Scientist: What is the target, and where does the binder sit?

Colleague: It is a polymerase nucleotidyl transferase domain-containing protein. The site spans helices, strands and loops, mixing hydrophobic side chains with charged ones.

Scientist: The binder is a 79-residue minibinder.

The target sequence is: MGIKLGLKEKRKEILEAELKRIKNQFPALDVQKVILFGSLATGKVGKSSDLDLIIIKRSDKKFLDRMDEFYEKLNPKVSLDIMVYTPEEFERMRQTNPFIKRVIREGKILYEAK

The starting binder is: PAEELFAGFREKNRDIFDIVVESLRERGFASFDDVVELAKEDPDHSEAEAFFEAVLERVPERHRPSARSMFRFVLMAAR

The two are predicted to dock like this:
Amino acid sequence: MGIKLGLKEKRKEILEAELKRIKNQFPALDVQKVILFGSLATGKVGKSSDLDLIIIKRSDKKFLDRMDEFYEKLNPKVSLDIMVYTPEEFERMRQTNPFIKRVIREGKILYEAK
Amino acid sequence: PAEELFAGFREKNRDIFDIVVESLRERGFASFDDVVELAKEDPDHSEAEAFFEAVLERVPERHRPSARSMFRFVLMAAR
Repeated sequence: MGIKLGLKEKRKEILEAELKRIKNQFPALDVQKVILFGSLATGKVGKSSDLDLIIIKRSDKKFLDRMDEFYEKLNPKVSLDIMVYTPEEFERMRQTNPFIKRVIREGKILYEAK
Repeated sequence: PAEELFAGFREKNRDIFDIVVESLRERGFASFDDVVELAKEDPDHSEAEAFFEAVLERVPERHRPSARSMFRFVLMAAR
């Protein structure tokens, strides 16, 4: 290999570029908050790492339809894992769910509506 | 439990939830928590991932990316 960037560093660059692209779309998507977590948030990016987001948005849609809408609108170019919660669902889980508490502790807020 | 992450899934996507539950039972799992315990004992999560990919074959194609995301959240919660 001529370039000494490893597969992990190349993966990180790809994920960061995609994150920048999709982040520009959030104001138009009427979301309340977006949290980045997982390997990109902690800086421990492996060669197979994904983008991991929690999106908080008011919605009356069925659970899977919420995520389907975002996959369609964001049209991700990398492996993207998302979960979409209403504000009420998220508030309940942040008080009771150990994984959500970890996401809040280790994650980064990418977007928050005023 | 891992299923709390998906409380709205059970109530609002009941037909898909039933497919997932039946797939769990066919493979000897009583719940998502059993898959979580399997994943904790497998450093690569390879058996749990193979199981979830097989379940995805039964999920309607339009929902597969979203269901895959849901399953990956289960594995992340196991860590």

What do the comparisons rest on?

Colleague: Every structure and outcome here is computed, and none has been checked by experiment. Each mutant is made from the running best and compared with it. Mutations are always in the binder, which meets the target mainly through its N-terminal loop and fourth helix.

Scientist: What does Ala7Pro do in that loop?

Colleague: It is expected to hurt badly. Ala7 has no steady target contact, and with proline the binder cannot be placed reliably. Proline restricts the backbone, which may not suit the loop in this sequence.

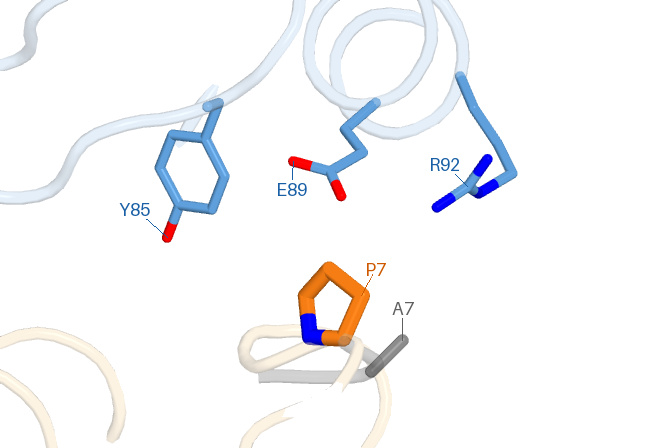
Ala7Pro is shown with the old side chain gray, the new one orange, and target Tyr85, Glu89 and Arg92 blue. Only one of the repeated predictions is pictured each time, with dashes for its possible hydrogen bonds; the description keeps to bonds found in a majority of the models.

Scientist: And Ile16Val, in the first helix?

Colleague: That is expected to help, and it becomes the running best. Valine is one carbon smaller and still rests against target Leu64, while binder Glu4 gains a hydrogen bond to target Asn97. Perhaps the smaller side chain lets the neighboring loop settle differently.

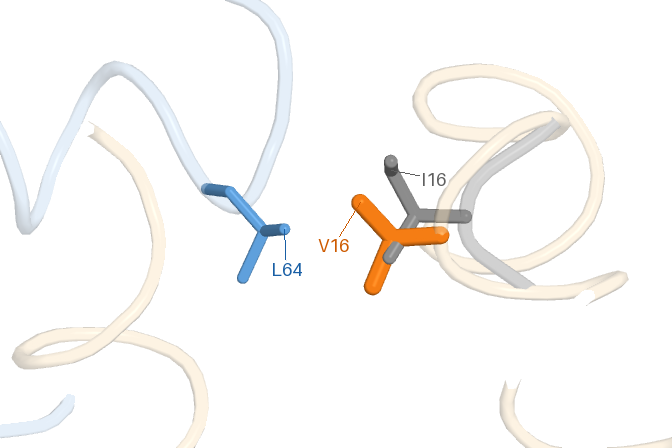
Ile16Val appears beside target Leu64.

Scientist: How does Leu5Ser fare?

Colleague: It is expected to hurt severely. In the loop, Leu5 lies against target Phe99 and Ile100, and its backbone hydrogen-bonds to target Tyr85. The serine mutant has no dependable pose, plausibly because a small polar group cannot cover that hydrophobic patch.

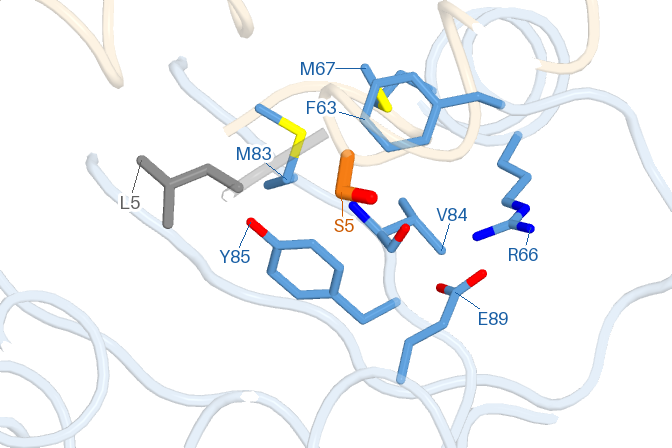
Leu5Ser is laid onto the earlier pose, near target Phe63, Met83 and Tyr85.

Scientist: What about Pro65Phe, in the fourth helix?

Colleague: Expect it to hurt a great deal. Pro65 sits against target Tyr71, and with phenylalanine no convincing complex emerges. The large ring may not fit, or proline may be shaping this part of the helix.

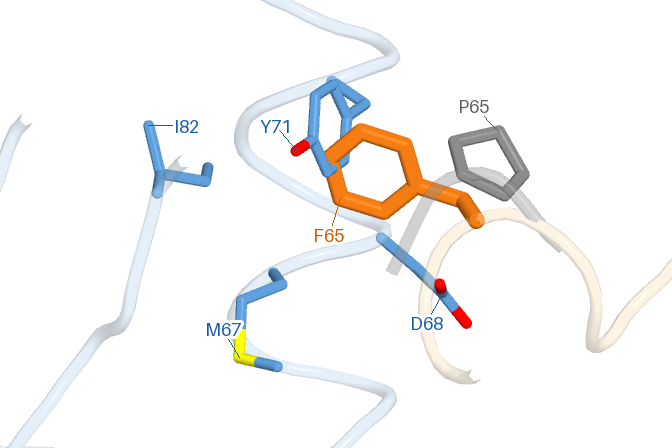
Pro65Phe is overlaid on the earlier pose with target Met67, Asp68, Tyr71 and Ile82.

Scientist: What happens with Val16Tyr?

Colleague: This is expected to hurt heavily. Tyrosine still meets target Leu64, but binder Phe6 loses its contact with target Phe63. Extra bulk here might displace the adjoining loop.

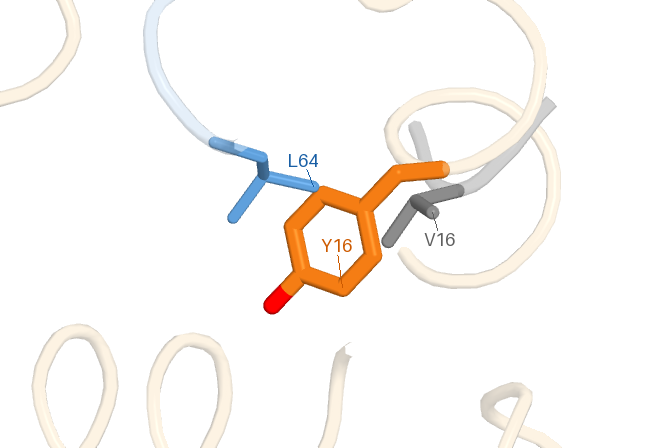
Val16Tyr is drawn with target Leu64.

Scientist: And Leu5Met?

Colleague: Methionine is expected to hurt greatly. Where leucine reaches target Phe99 and Ile100, this mutant cannot be positioned with confidence. Hydrophobicity alone seems insufficient, and leucine's branched shape may fit better than a flexible, unbranched chain.

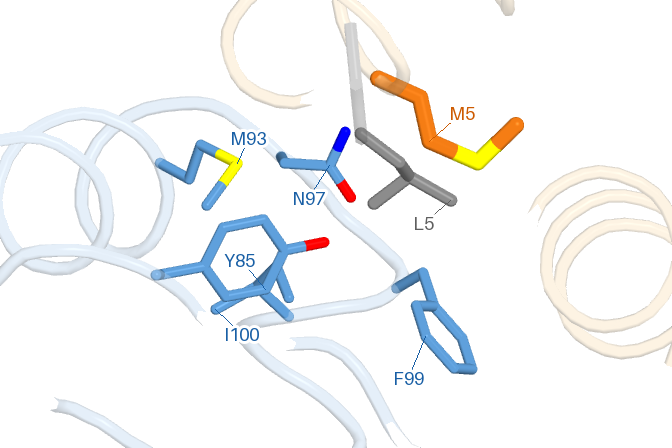
Leu5Met is placed on the earlier pose among target Tyr85, Met93, Phe99 and Ile100.

Scientist: How about the pair Lys12Arg/Ser69Gly?

Colleague: Together they are expected to hurt badly, leaving no reliable pose. Lys12, in the loop, touches target Lys62 and lies near the like charge of target Arg66. Ser69, in the fourth helix, meets target Tyr71 and hydrogen-bonds to the backbone of target Ile82. Arginine keeps the positive charge, while glycine removes the hydroxyl and may loosen the helix. Either could be responsible.

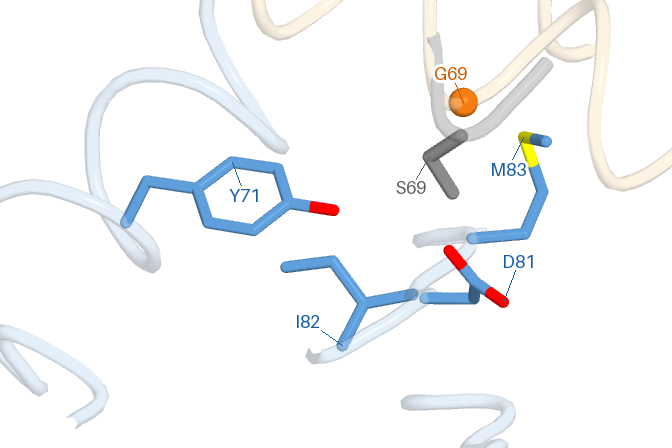
Ser69Gly is superimposed on the earlier pose beside target Tyr71, Asp81, Ile82 and Met83.

Scientist: What comes of Ala7Met/Val16Ser?

Colleague: That mutant is expected to hurt considerably, and its placement is uncertain. Ala7 only grazes target Phe63, Glu89 and Arg92, while Val16 covers target Leu64. Serine would be a poor partner for leucine, but methionine also adds bulk, and the effects cannot be separated.

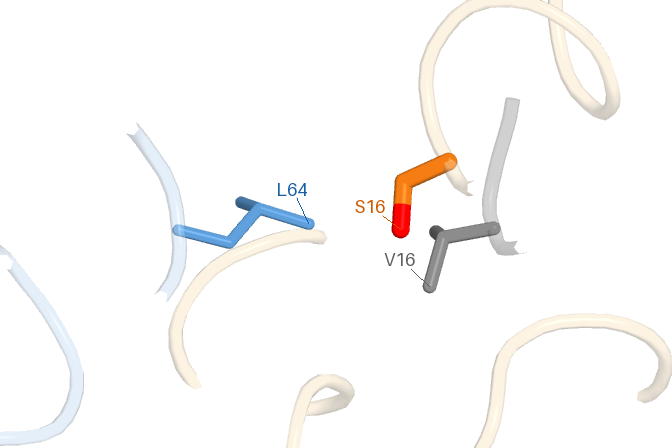
Val16Ser is shown next to target Leu64.

Scientist: And Ala7Gln/His63Tyr?

Colleague: It is expected to hurt sharply, again without a trustworthy pose. Ala7 has little contact to lose, whereas binder His63, in the fourth helix, leans on target Leu64 and hydrogen-bonds to target Asp68. Tyrosine may not reproduce that geometry, though glutamine could share the blame.

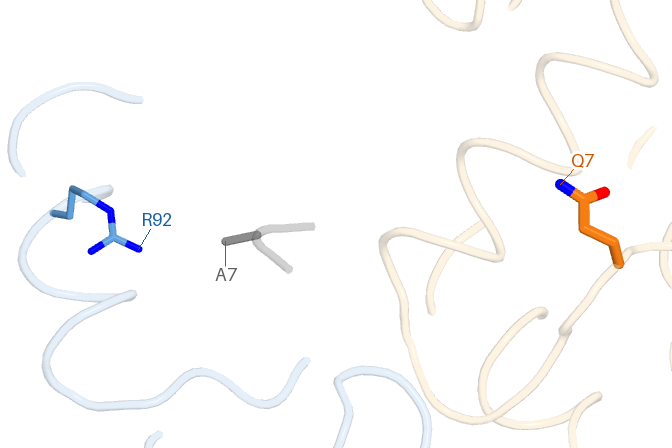
Ala7Gln is laid over the earlier pose near target Arg92.

Scientist: What does Lys12Ser do?

Colleague: Serine is expected to help, and joins Val16 in the running best. It keeps the contact with target Lys62, adds a hydrogen bond to the backbone of target Phe63, and removes a positive charge near target Arg66. The new bond and reduced repulsion probably both contribute. Elsewhere, the backbone of binder Pro1 hydrogen-bonds to target Asn97 and binder Glu4 reaches target Met93, although binder Phe6 leaves target Phe63.

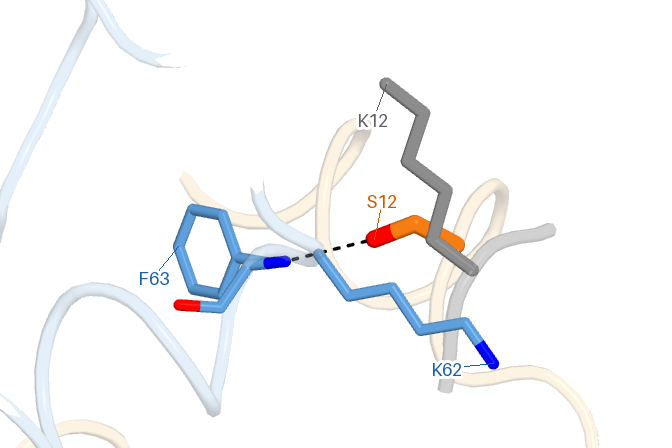
Lys12Ser appears with target Lys62 and Phe63.

Scientist: What about Pro1Gly, at the tip of the chain?

Colleague: It is expected to make little difference. The hydrogen bond to target Asn97 uses the binder's backbone, so glycine retains it. Binder Met70 loses contact with target Phe63 and Leu64 at no evident cost. The running best keeps proline.

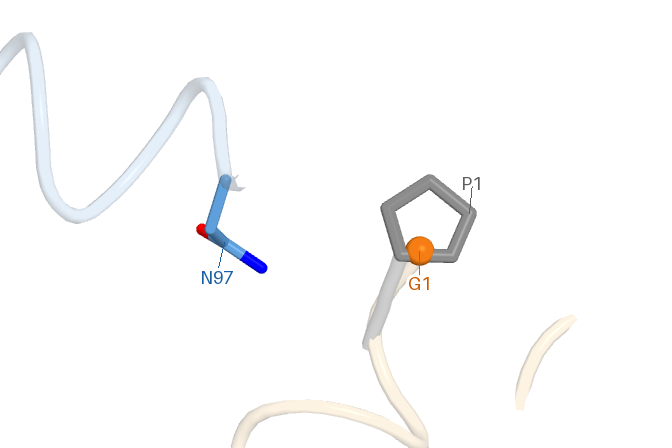
Pro1Gly is drawn beside target Asn97.

Scientist: How does Pro1Ile/Phe9Trp compare?

Colleague: The pair is expected to be about neutral, and is not kept. Ile1 trades the bond to target Asn97 for contact with target Pro98. In the loop, Phe9 touches target Phe63 and Leu64, but tryptophan meets only the former. Binder Phe6 regains target Phe63, while binder Glu4 stops resting on target Met93 and Asn97. Gains and losses may cancel.

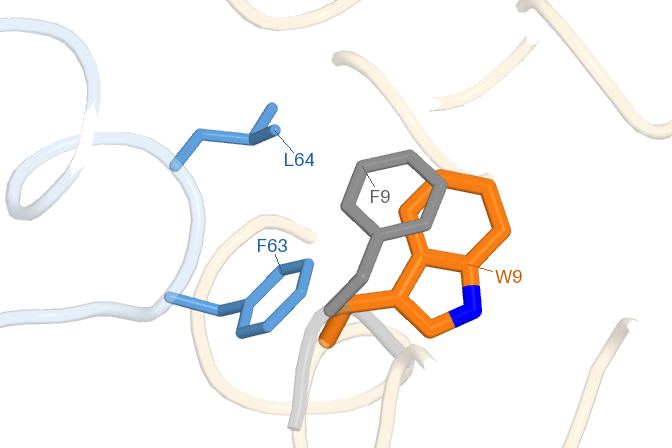
Phe9Trp is shown with target Phe63 and Leu64.

Scientist: And Ala7Pro/Ser12Asp?

Colleague: These are expected to help, and both enter the running best. Where alanine had no steady partner, Pro7 lies against target Tyr85 and Glu89. Asp12 keeps serine's contact with target Lys62 and its bond to the backbone of target Phe63, and now also nestles against that phenylalanine, as does binder Phe6. Binder Pro1 loses its bond to target Asn97, and binder Glu4 leaves target Met93 and Thr96.

A negative charge plausibly suits this basic stretch of the target. Since proline alone is expected to hurt the starting binder, its effect may depend on positions 12 and 16. Neither mutation can take sole credit.

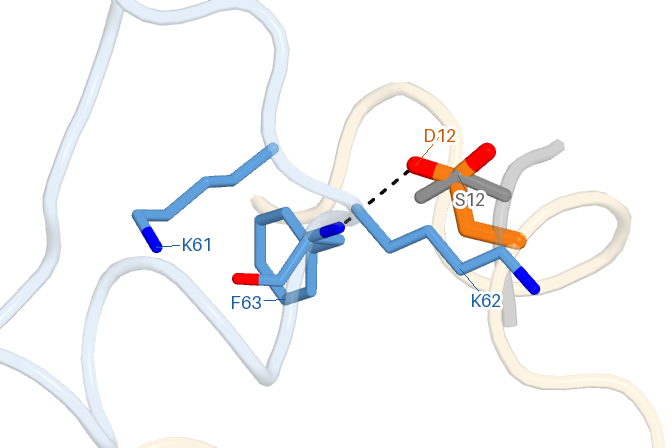
Ser12Asp appears alongside target Lys61, Lys62 and Phe63.

Scientist: What is the outlook for Val16Leu?

Colleague: Leucine is expected to hurt. It only brushes target Leu64, binder Asp12 loses its hold on target Phe63, and binder Asn13 loses its hydrogen bond to the backbone of target Leu64. New contacts from binder Pro7, Ser69 and Met70 apparently do not compensate. With isoleucine and tyrosine also behind valine, this position seems to favor a compact side chain.

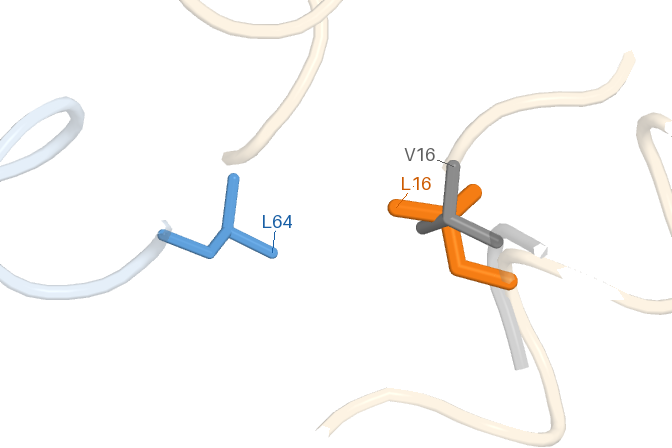
Val16Leu is pictured with target Leu64.

Scientist: What about Ser69Asp/Arg79Asn?

Colleague: Expect that to hurt severely, with no clear pose. Aspartate replaces the serine that meets target Tyr71 and Ile82, and might be repelled by nearby target Asp81. The terminal Arg79 hydrogen-bonds to target Arg102 through its own backbone, which asparagine could do in principle, but the pair does not isolate either mutation.

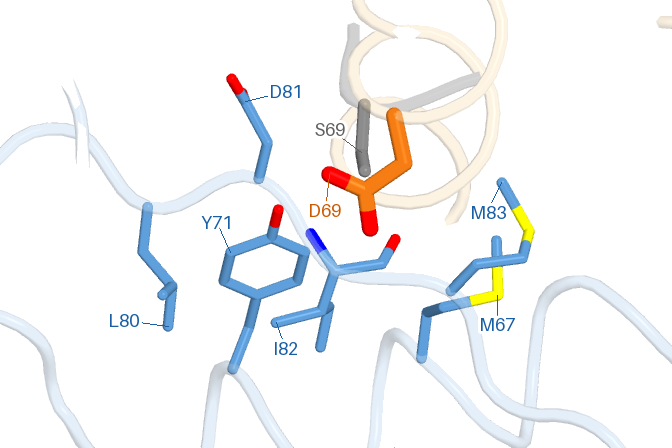
Ser69Asp is set onto the earlier pose among target Met67, Tyr71, Asp81 and Ile82.

Scientist: How does Leu5Phe/Phe6Ile fare?

Colleague: It is expected to hurt. Phe5 keeps the backbone bond to target Tyr85 but loses target Phe99, while Ile6 keeps target Phe63 but loses target Met83. Binder Met70 also leaves target Leu64. Both loop positions remain hydrophobic, so shape is the likely problem at one or both.

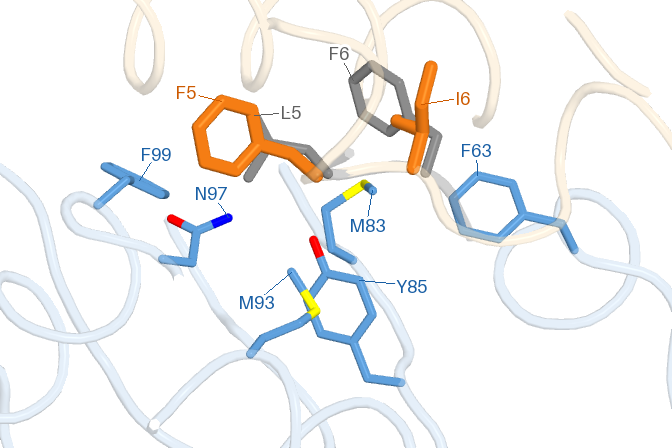
Leu5Phe/Phe6Ile is shown with target Phe63, Met83, Tyr85 and Phe99.

Scientist: And Arg72His, in the fourth helix?

Colleague: Little change is expected, so arginine stays. Arg72 forms salt bridges with target Asp50 and Asp81. Histidine gives up both, yet still touches Asp81 and hydrogen-bonds to it. A polar partner for that aspartate may be enough.

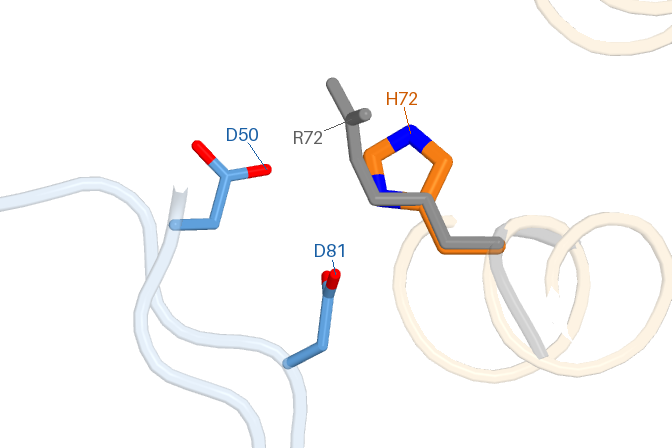
Arg72His appears with target Asp50 and Asp81.

Scientist: What does Leu5Val do?

Colleague: Valine is expected to hurt here. The backbone bond to target Tyr85 survives, but the contact with target Phe99 goes, and binder Ser69 slips off target Tyr71. Though branched, valine is probably too short to reach as leucine does.

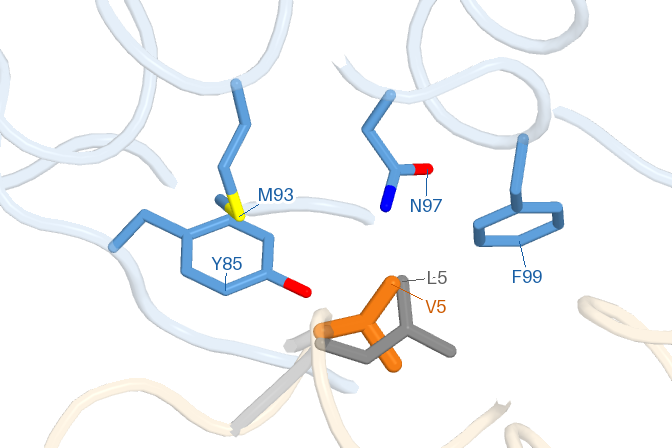
Leu5Val is drawn among target Tyr85, Met93, Asn97 and Phe99.

Scientist: And Phe9Ala?

Colleague: It is expected neither to help nor to hurt much, and the running best stands. Alanine still touches target Phe63 but not target Leu64. Binder Asp12 loses target Phe63, and binder His63 loses target Leu64. Meanwhile, binder Pro7 reaches target Phe63, and binder Asn13 gains hydrogen bonds to that residue's backbone and to target Asp65. The loop may rearrange enough to offset the missing ring.

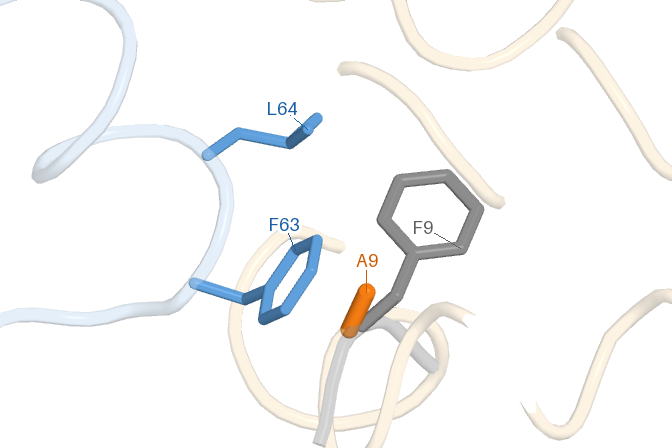
Phe9Ala is shown beside target Phe63 and Leu64.

Scientist: Which design is best overall?

Colleague: The one carrying Ala7Pro/Lys12Asp/Ile16Val relative to the start. Its interface is modelled with confidence and predicted to be far better than the starting one.

Its sequence is: PAEELFPGFREDNRDVFDIVVESLRERGFASFDDVVELAKEDPDHSEAEAFFEAVLERVPERHRPSARSMFRFVLMAAR

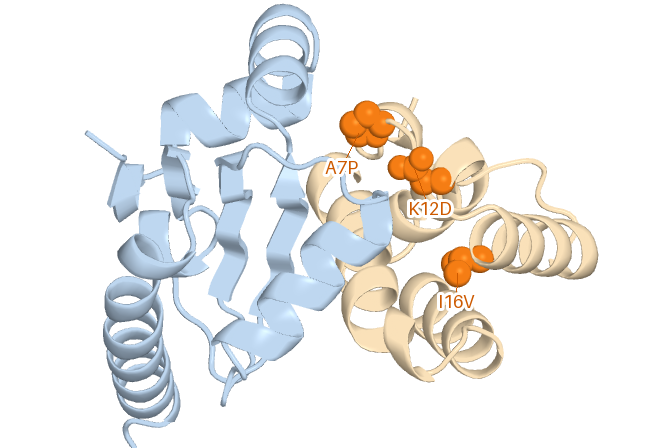
The whole final complex shows the target in pale blue and the binder in pale orange, with the side chains of Ala7Pro/Lys12Asp/Ile16Val as orange spheres.

Scientist: So what does this target want from a binder?

Colleague: Near the binder's N-terminus, the predictions favor closely fitted hydrophobic side chains: leucine at 5 against target Phe99 and valine at 16 against target Leu64, with binder Phe6 spanning target Phe63 and Met83. At 12 they favor a short polar residue that bonds to the target backbone, either serine or, together with Pro7, aspartate.

In the fourth helix, they favor keeping Pro65 against target Tyr71. Binder His63 and Ser69 supply hydrogen bonds that seem worth retaining, though that evidence comes from paired mutations. Binder Ser66 bonds to target Asp68, and binder Met70, Phe73 and Met76 cover hydrophobic surface, but no mutant tests those four. Positions 1, 9 and 72 appear more tolerant.

The predictions argue against replacing Leu5, adding bulk at 16 or 65, or leaving a positive charge at 12, and more tentatively against glycine or aspartate at 69.